Designing a minibinder against a hemerythrin-like protein

The target is a hemerythrin-like metal-binding protein from Anaeromyxobacter.

Target sequence: MSADWTPELAVNHPQLDEEHVEIFRLLEAAARSLDGTREAAERAVSILADAIVENLVSEERLMEETFYPDRSRHRAAHELFMADFASMRDELREKGPTPLVEVWLGTRLPEWLRFHIRVNDAPLAAHLARRRPSEPGDARWSRTGTHRVS

Starting minibinder: QVKISKAQLDEIAELLFAIYEKYDKNSSSSLKELNEALQIFFELFEQFDNGNITFEEFKERVEKLLSQ

Predicted structure:
Amino acid sequence: MSADWTPELAVNHPQLDEEHVEIFRLLEAAARSLDGTREAAERAVSILADAIVENLVSEERLMEETFYPDRSRHRAAHELFMADFASMRDELREKGPTPLVEVWLGTRLPEWLRFHIRVNDAPLAAHLARRRPSEPGDARWSRTGTHRVS
Amino acid sequence: QVKISKAQLDEIAELLFAIYEKYDKNSSSSLKELNEALQIFFELFEQFDNGNITFEEFKERVEKLLSQ
């Protein structure tokens, strides 16, 4: 299972793509840290957690600012992820790098992140692209069929 | 990657949420069972997203997992 960000994960929103790339980099570092001390693993996971929280906050801000219709579903996905992440951090803290923690960091988290990007972040990015203010004509079409003369 | 409708996105989210609801996350054994269920879920999703199975087959197989 690849822990790397790949171009197929691009949602074509520069900020979100940059944040996702950084998260995958830190995820690989966290997975590798399990070969070291428990303290090193906990530090690497803490750095990863901070990057993930920053990404989730960025996404929730964007959803709120643009009145994203599916923000409740997307936010619920964030809540599930954060609860799962917290449980695995507790396992690491209490028991160290058990086989469960190893599978979680090496396989499950990359799978969850790829899924989340595909199912939740890509639709958000598409929504954001439709609301770009650089196209003055985008707001001219209405459901009533009214056309602008200019 | 296949095109996924809004209705399908809603159903996918509901299925994932049902997996989390089925498993108690407060113990190591429940966490292991959750991870195994998630592995199956993500594998099936990838098969659907790659066009190897239909959405209906994806949904049926996840529901079968949930009924066990």

Every structure and every judgment about binding here is computed rather than measured.

Step 1. L16H + Y20D + Q39L comes out ahead of the starting design in the prediction. In the binder's second helix, Leu39 rests against target Thr107 and Arg108, where glutamine made little contact. In the first helix, His16 keeps leucine's contact with target Phe115, while Asp20 gives up tyrosine's hydrogen bonds to target Asp84 and Trp112 and brings a negative charge near Asp84. The added nonpolar contact may outweigh those losses. All three mutations are carried forward in the parent sequence.

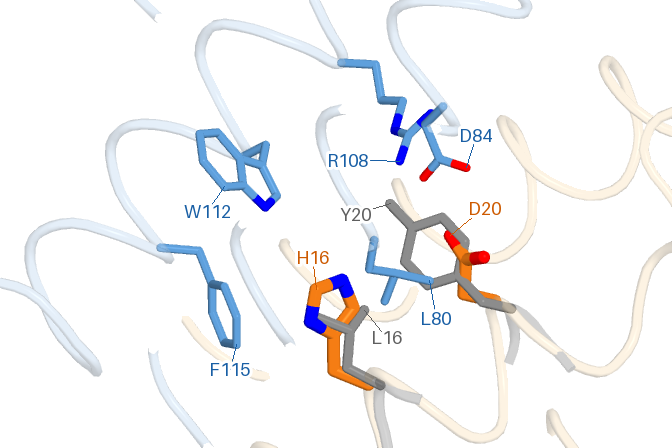
Y20D and L16H, with old side chains in gray, new ones in orange, and target residues including Leu80, Asp84, Trp112 and Phe115 in blue. Dashes in these pictures mark polar contacts in a single prediction; the discussion ignores those that don't recur across predictions.

Step 2. D10N + K25R + L39V is disfavored by the calculation, so the parent stays. Asn10 removes a like-charge pairing with target Asp70 and hydrogen-bonds to target Arg73. In the loop between the binder's helices, Arg25 preserves the salt bridge to target Asp84. The shorter Val39 only grazes target Thr107 and Arg108, a possible cost.

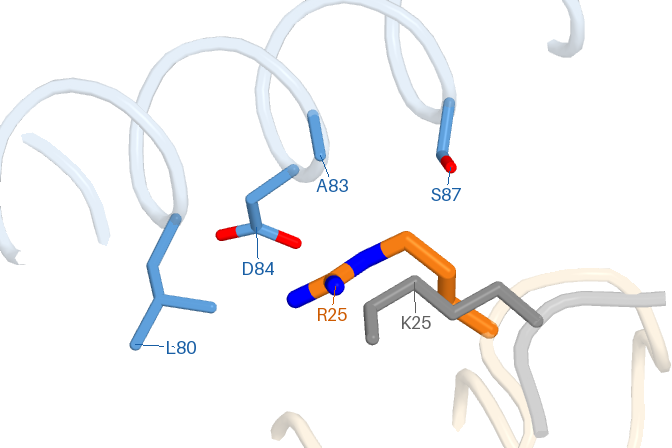
K25R beside target Ala83 and Asp84.

Step 3. With Q1I + N35Y + F42M, the design falls far behind in the prediction and is dropped. Ile1 and Met42 keep the target partners of the residues they replace. Tyr35, in the second helix, lies against target Arg108 without asparagine's hydrogen bond, and binder Ser28 loses its bonds to target Glu91 and Lys95. A bulky ring may fit poorly at position 35.

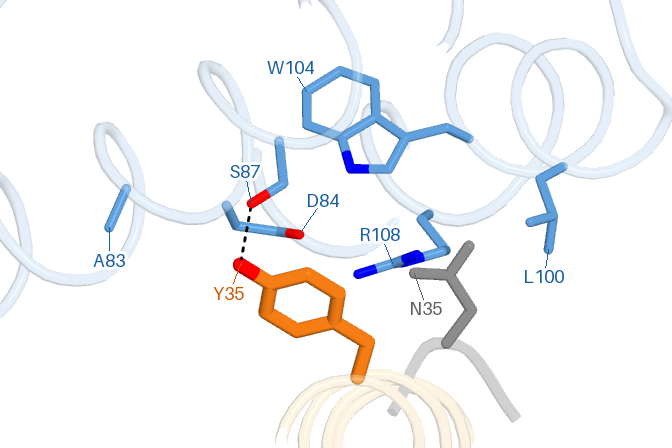
N35Y among target Leu100, Trp104 and Arg108.

Step 4. F17M + L31V + F41N is much less likely to bind, by the model, and is set aside. Binder Phe17 spans target Arg73, Ala76, Ala77 and Leu80, whereas methionine reaches only Leu80. Val31 loses leucine's hold on target Ser87 and Leu100, and Asn41 scarcely meets target Phe115. Nonpolar contact shrinks at each site, and any of these losses could matter.

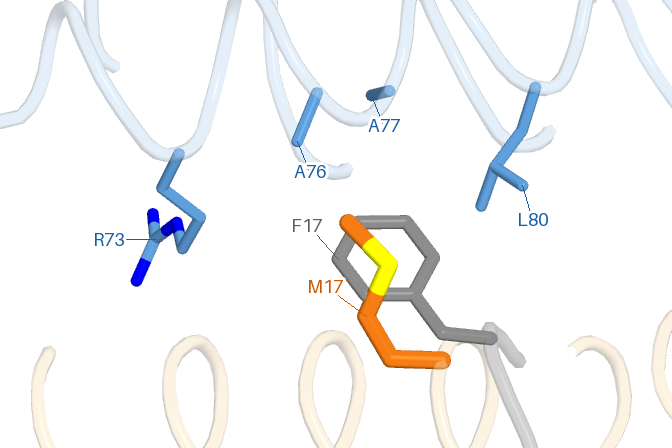
F17M facing target Arg73, Ala76, Ala77 and Leu80.

Step 5. L9S + E14D + L39K leaves the prediction about level, and the parent is kept. Asp14 preserves the salt bridge to target Arg73. Ser9 largely withdraws from target Val119 and Pro123, Lys39 finds no stable partner, and binder Ser28 again loses its hydrogen bonds. These contacts appear dispensable here, perhaps offset by new ones from binder Gln1, Lys6 and Asp10.

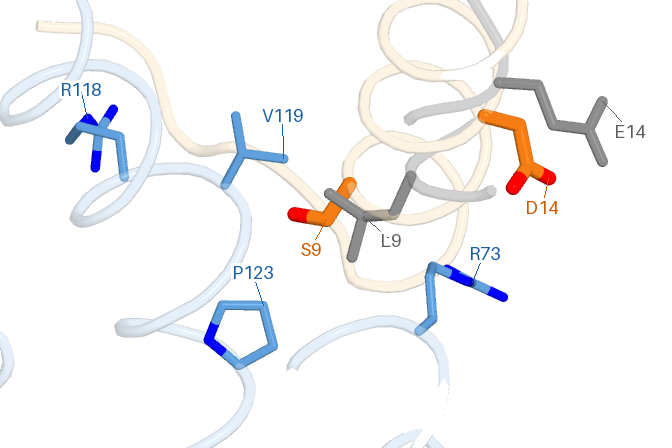
L9S and E14D near target Arg73, Val119 and Pro123.

Step 6. The calculation rates H16Q + F17D + L38S about even with the parent, which stands. Gln16 still meets target Phe115, and Ser38 adds a hydrogen bond to target Arg108, whose charged tip suits a hydroxyl partner. Asp17 retains only target Leu80 from phenylalanine's patch, so a ring at binder position 17 seems unnecessary.

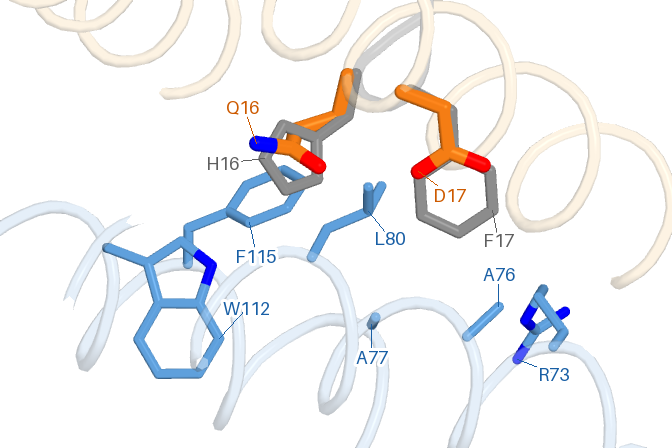
F17D and H16Q with target Arg73, Leu80, Trp112 and Phe115.

Step 7. L38T + L39F + D49G is strongly disfavored by the calculation and goes no further. Thr38 stays against target Arg108, while Phe39 contacts only target Thr107. Gly49 removes the second helix's salt bridge to target Arg118, and glycine also tends to destabilize helices. That makes D49G a plausible cause, though it is not tested alone.

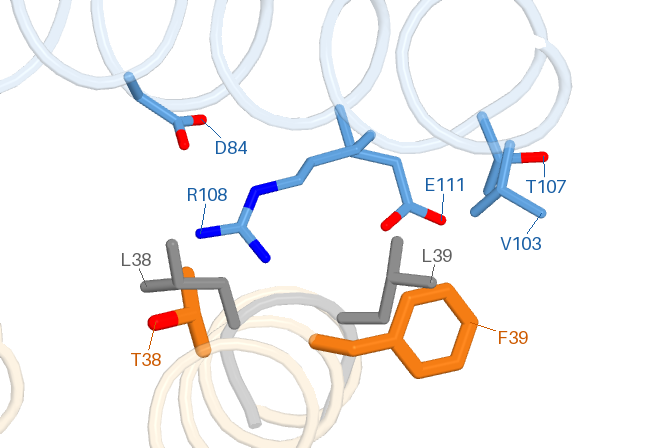
L39F and L38T near target Thr107, Arg108 and Glu111.

Step 8. E14L + F42A + E46F makes no clear difference to the prediction, and the parent remains. Leu14 forfeits the salt bridge to target Arg73. Ala42 still meets target Glu111 but loses Trp112 and Phe115. One helical turn along, the new Phe46 lies against target Arg114 and Phe115, so one ring may be making up for the other.

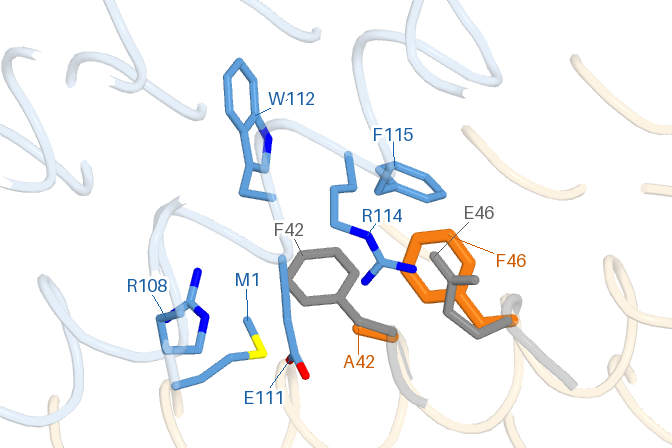
F42A and E46F facing target Glu111, Trp112, Arg114 and Phe115.

Step 9. Q1A + I4F + K25R is about as likely to bind as the parent, by the model, and is not adopted. The binder's N-terminal loop loosens from target Arg118: Ala1 loses contact, Phe4 only brushes it, and the backbone hydrogen bond from Val2 disappears. Arg25 again pairs with target Asp84. The loop's hold on Arg118 therefore looks secondary.

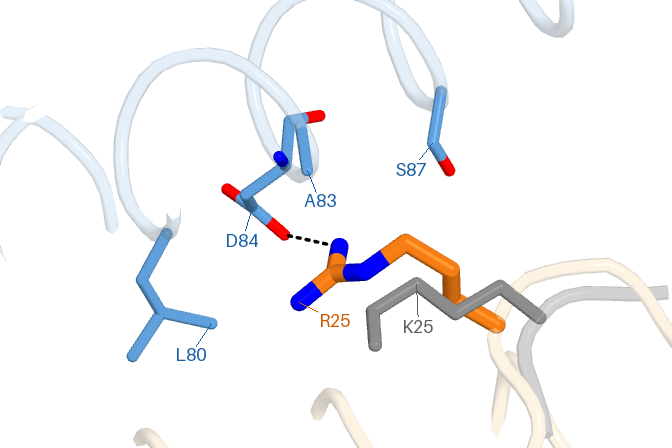
K25R with target Leu80, Ala83, Asp84 and Ser87.

Step 10. The prediction puts F17M + L31D + F45M far behind, and the parent is retained. Met17 makes only faint contact, and Asp31 puts a charge beside the nonpolar target Leu100 while hardly reaching it. In the second helix, Phe45 covers target Phe115, Arg118 and Val119, but methionine keeps only Phe115. As in step 4, several nonpolar contacts thin out together.

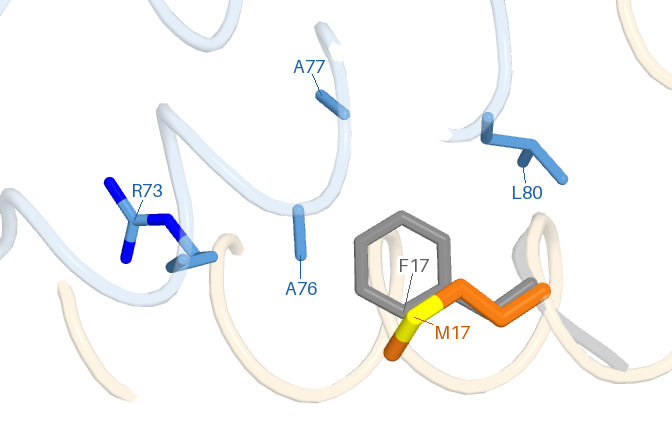
F17M near target Ala76 and Leu80.

Step 11. V2N + K25F + F45M is heavily disfavored by the calculation and is discarded. Asn2 keeps the hydrogen bond to target Arg118, as a backbone bond allows. Phe25 touches target Asp84 but cannot form a salt bridge. Met45 again misses target Arg118 and Val119, suggesting that a flexible chain is a poor substitute for the broad ring.

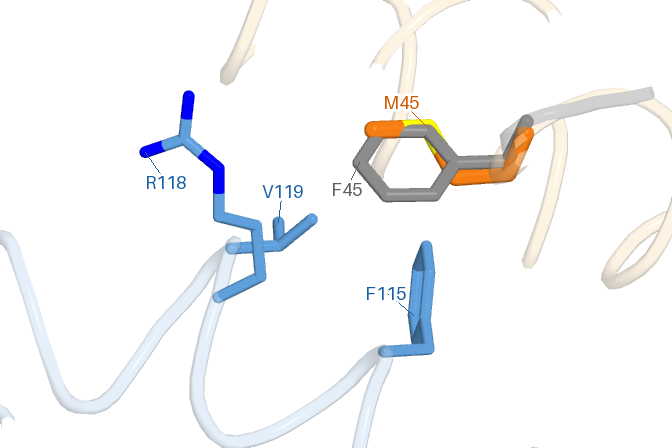
F45M facing target Phe115, Arg118 and Val119.

Step 12. L39K + F42N + F45D comes out behind in the prediction, leaving the parent in place. The binder shifts on the target. Asn42 hydrogen-bonds to target Glu111 and Asp45 forms a salt bridge with target Arg118, but both leave target Phe115. Lys39 has no lasting contact, and the binder's N-terminal loop releases Arg118. The new polar pairs apparently do not repay the lost aromatic packing.

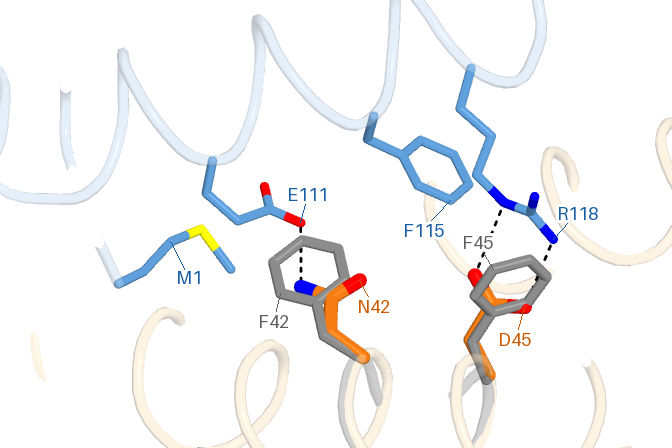
F42N and F45D near target Glu111, Phe115 and Arg118, with the old binder laid onto the new pose.

Step 13. By the model, L9G + N35H + F45M is far less likely to bind, and it is not kept. Gly9 leaves target Val119 and Pro123 largely uncovered, His35 loses the hydrogen bond to target Arg108, and Met45 once more meets only target Phe115. F45M recurs in large predicted losses with different companions, which points to it without isolating it.

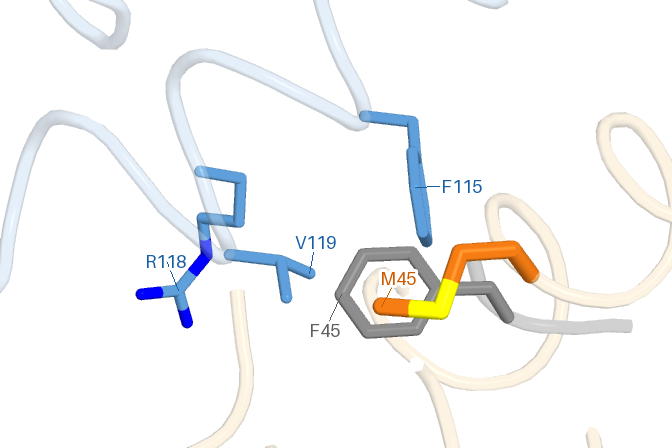
F45M beside target Phe115, Arg118 and Val119.

Step 14. Q1N + K32E + F45Y trails far behind in the prediction, so the parent holds. Asn1 drifts from target Arg118, and Glu32 loses what was only a faint contact with target Leu100. Tyr45 retains target Phe115 and Val119 but not Arg118. Even an added hydroxyl may be unwelcome here, although such modest contact changes do not fully explain the drop.

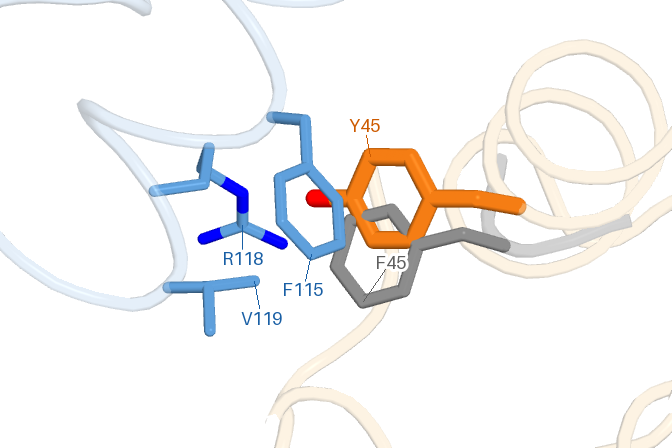
F45Y with target Phe115, Arg118 and Val119.

Step 15. The calculation shows no real preference between E14Q + H16W + F42Y and the parent, which is kept. Gln14 loses the salt bridge to target Arg73, while the larger Trp16 extends from target Phe115 to Leu80 and Trp112. Tyr42 preserves phenylalanine's contacts with target Glu111, Trp112 and Phe115. The gains and losses may cancel.

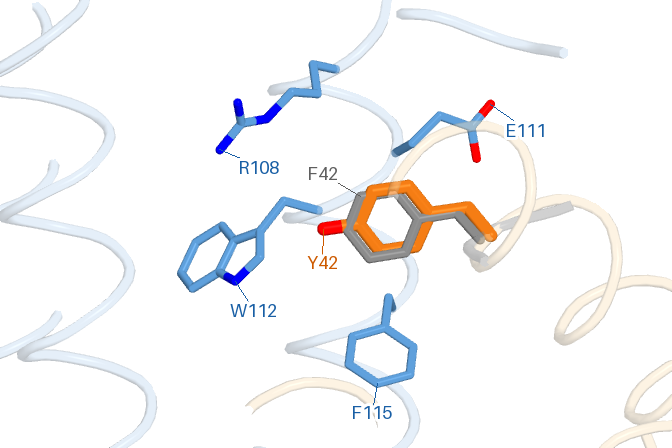
F42Y beside target Glu111, Trp112 and Phe115.

Step 16. F17I + N35T + F42Y is favored by the calculation and becomes the new parent sequence. Ile17 keeps target Arg73 and Leu80. Thr35 both hydrogen-bonds to target Arg108 and rests against it, and Tyr42 holds the same partners as before. Binder Asp10, Ile12 and Glu21 also gain contacts. Threonine's hydroxyl and methyl groups may suit arginine's polar tip and nonpolar stem, but the credit belongs to the set.

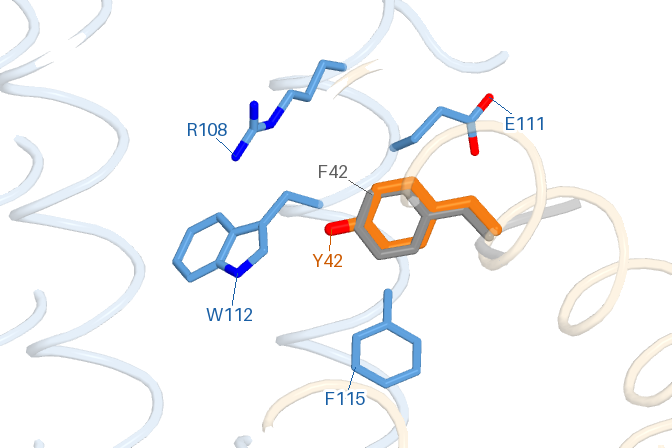
F42Y with target Arg108, Glu111, Trp112 and Phe115.

Step 17. D20G + E21Q + L31F comes out about level with this new parent in the prediction and is not taken up. Phe31 adds target Met88, Glu91 and Trp104 to leucine's contacts. Gly20 removes the repulsion with target Asp84 but nearly loses target Leu80, which Gln21 still meets. Binder Lys25 loses its salt bridge to Asp84, possibly offsetting the wider packing.

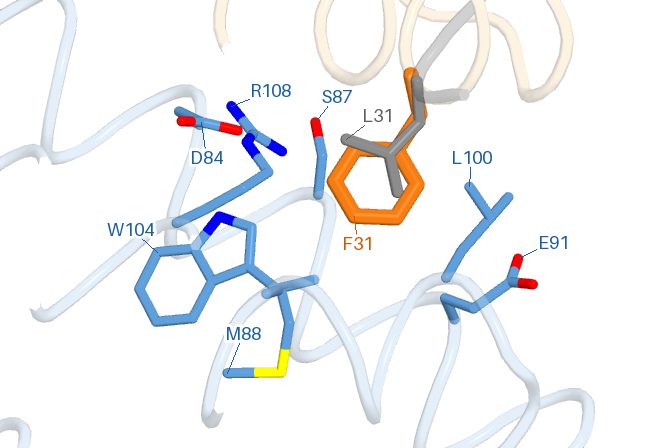
L31F among target Ser87, Met88, Glu91, Leu100 and Trp104.

The best design overall comes from step 16. It carries L16H + F17I + Y20D + N35T + Q39L + F42Y and is predicted to bind better than the start, with a confidently modelled interface.

Final sequence: QVKISKAQLDEIAELHIAIDEKYDKNSSSSLKELTEALLIFYELFEQFDNGNITFEEFKERVEKLLSQ

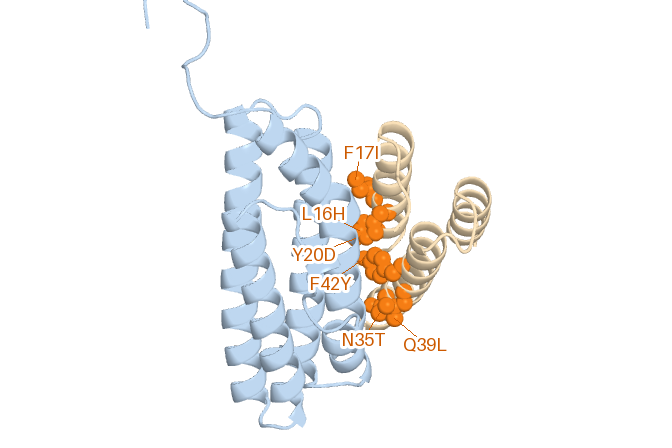
The final complex, with the target in pale blue, the binder in pale orange and side chains that differ from the start as orange spheres.

The predictions favor a binder that covers target Phe115 and its neighbors with nonpolar side chains and gives polar partners to the surrounding arginines. Since mutations always come in groups, each preference is an inference. The clearest is phenylalanine at binder position 45, against target Phe115, Arg118 and Val119: every design replacing it falls behind. Tyrosine or phenylalanine suits binder position 42, beside target Trp112, though alanine is tolerated alongside a new ring at 46.

Elsewhere, the calculation prefers a large nonpolar residue at binder position 31, against target Leu100, and a small hydrogen-bonding one at 35, facing target Arg108. It also supports keeping binder Asp49 paired with target Arg118 and a positive charge at 25 near target Asp84. Isoleucine at 17 and leucine at 39 belong to favored combinations, but neither appears essential. Binder positions 14 and 16 accept varied side chains.

The substitutions to avoid, on these predictions, are methionine, tyrosine or aspartate at binder position 45, valine or aspartate at 31, rings at 35, methionine at 17 or 42, and glycine at 9 or 49.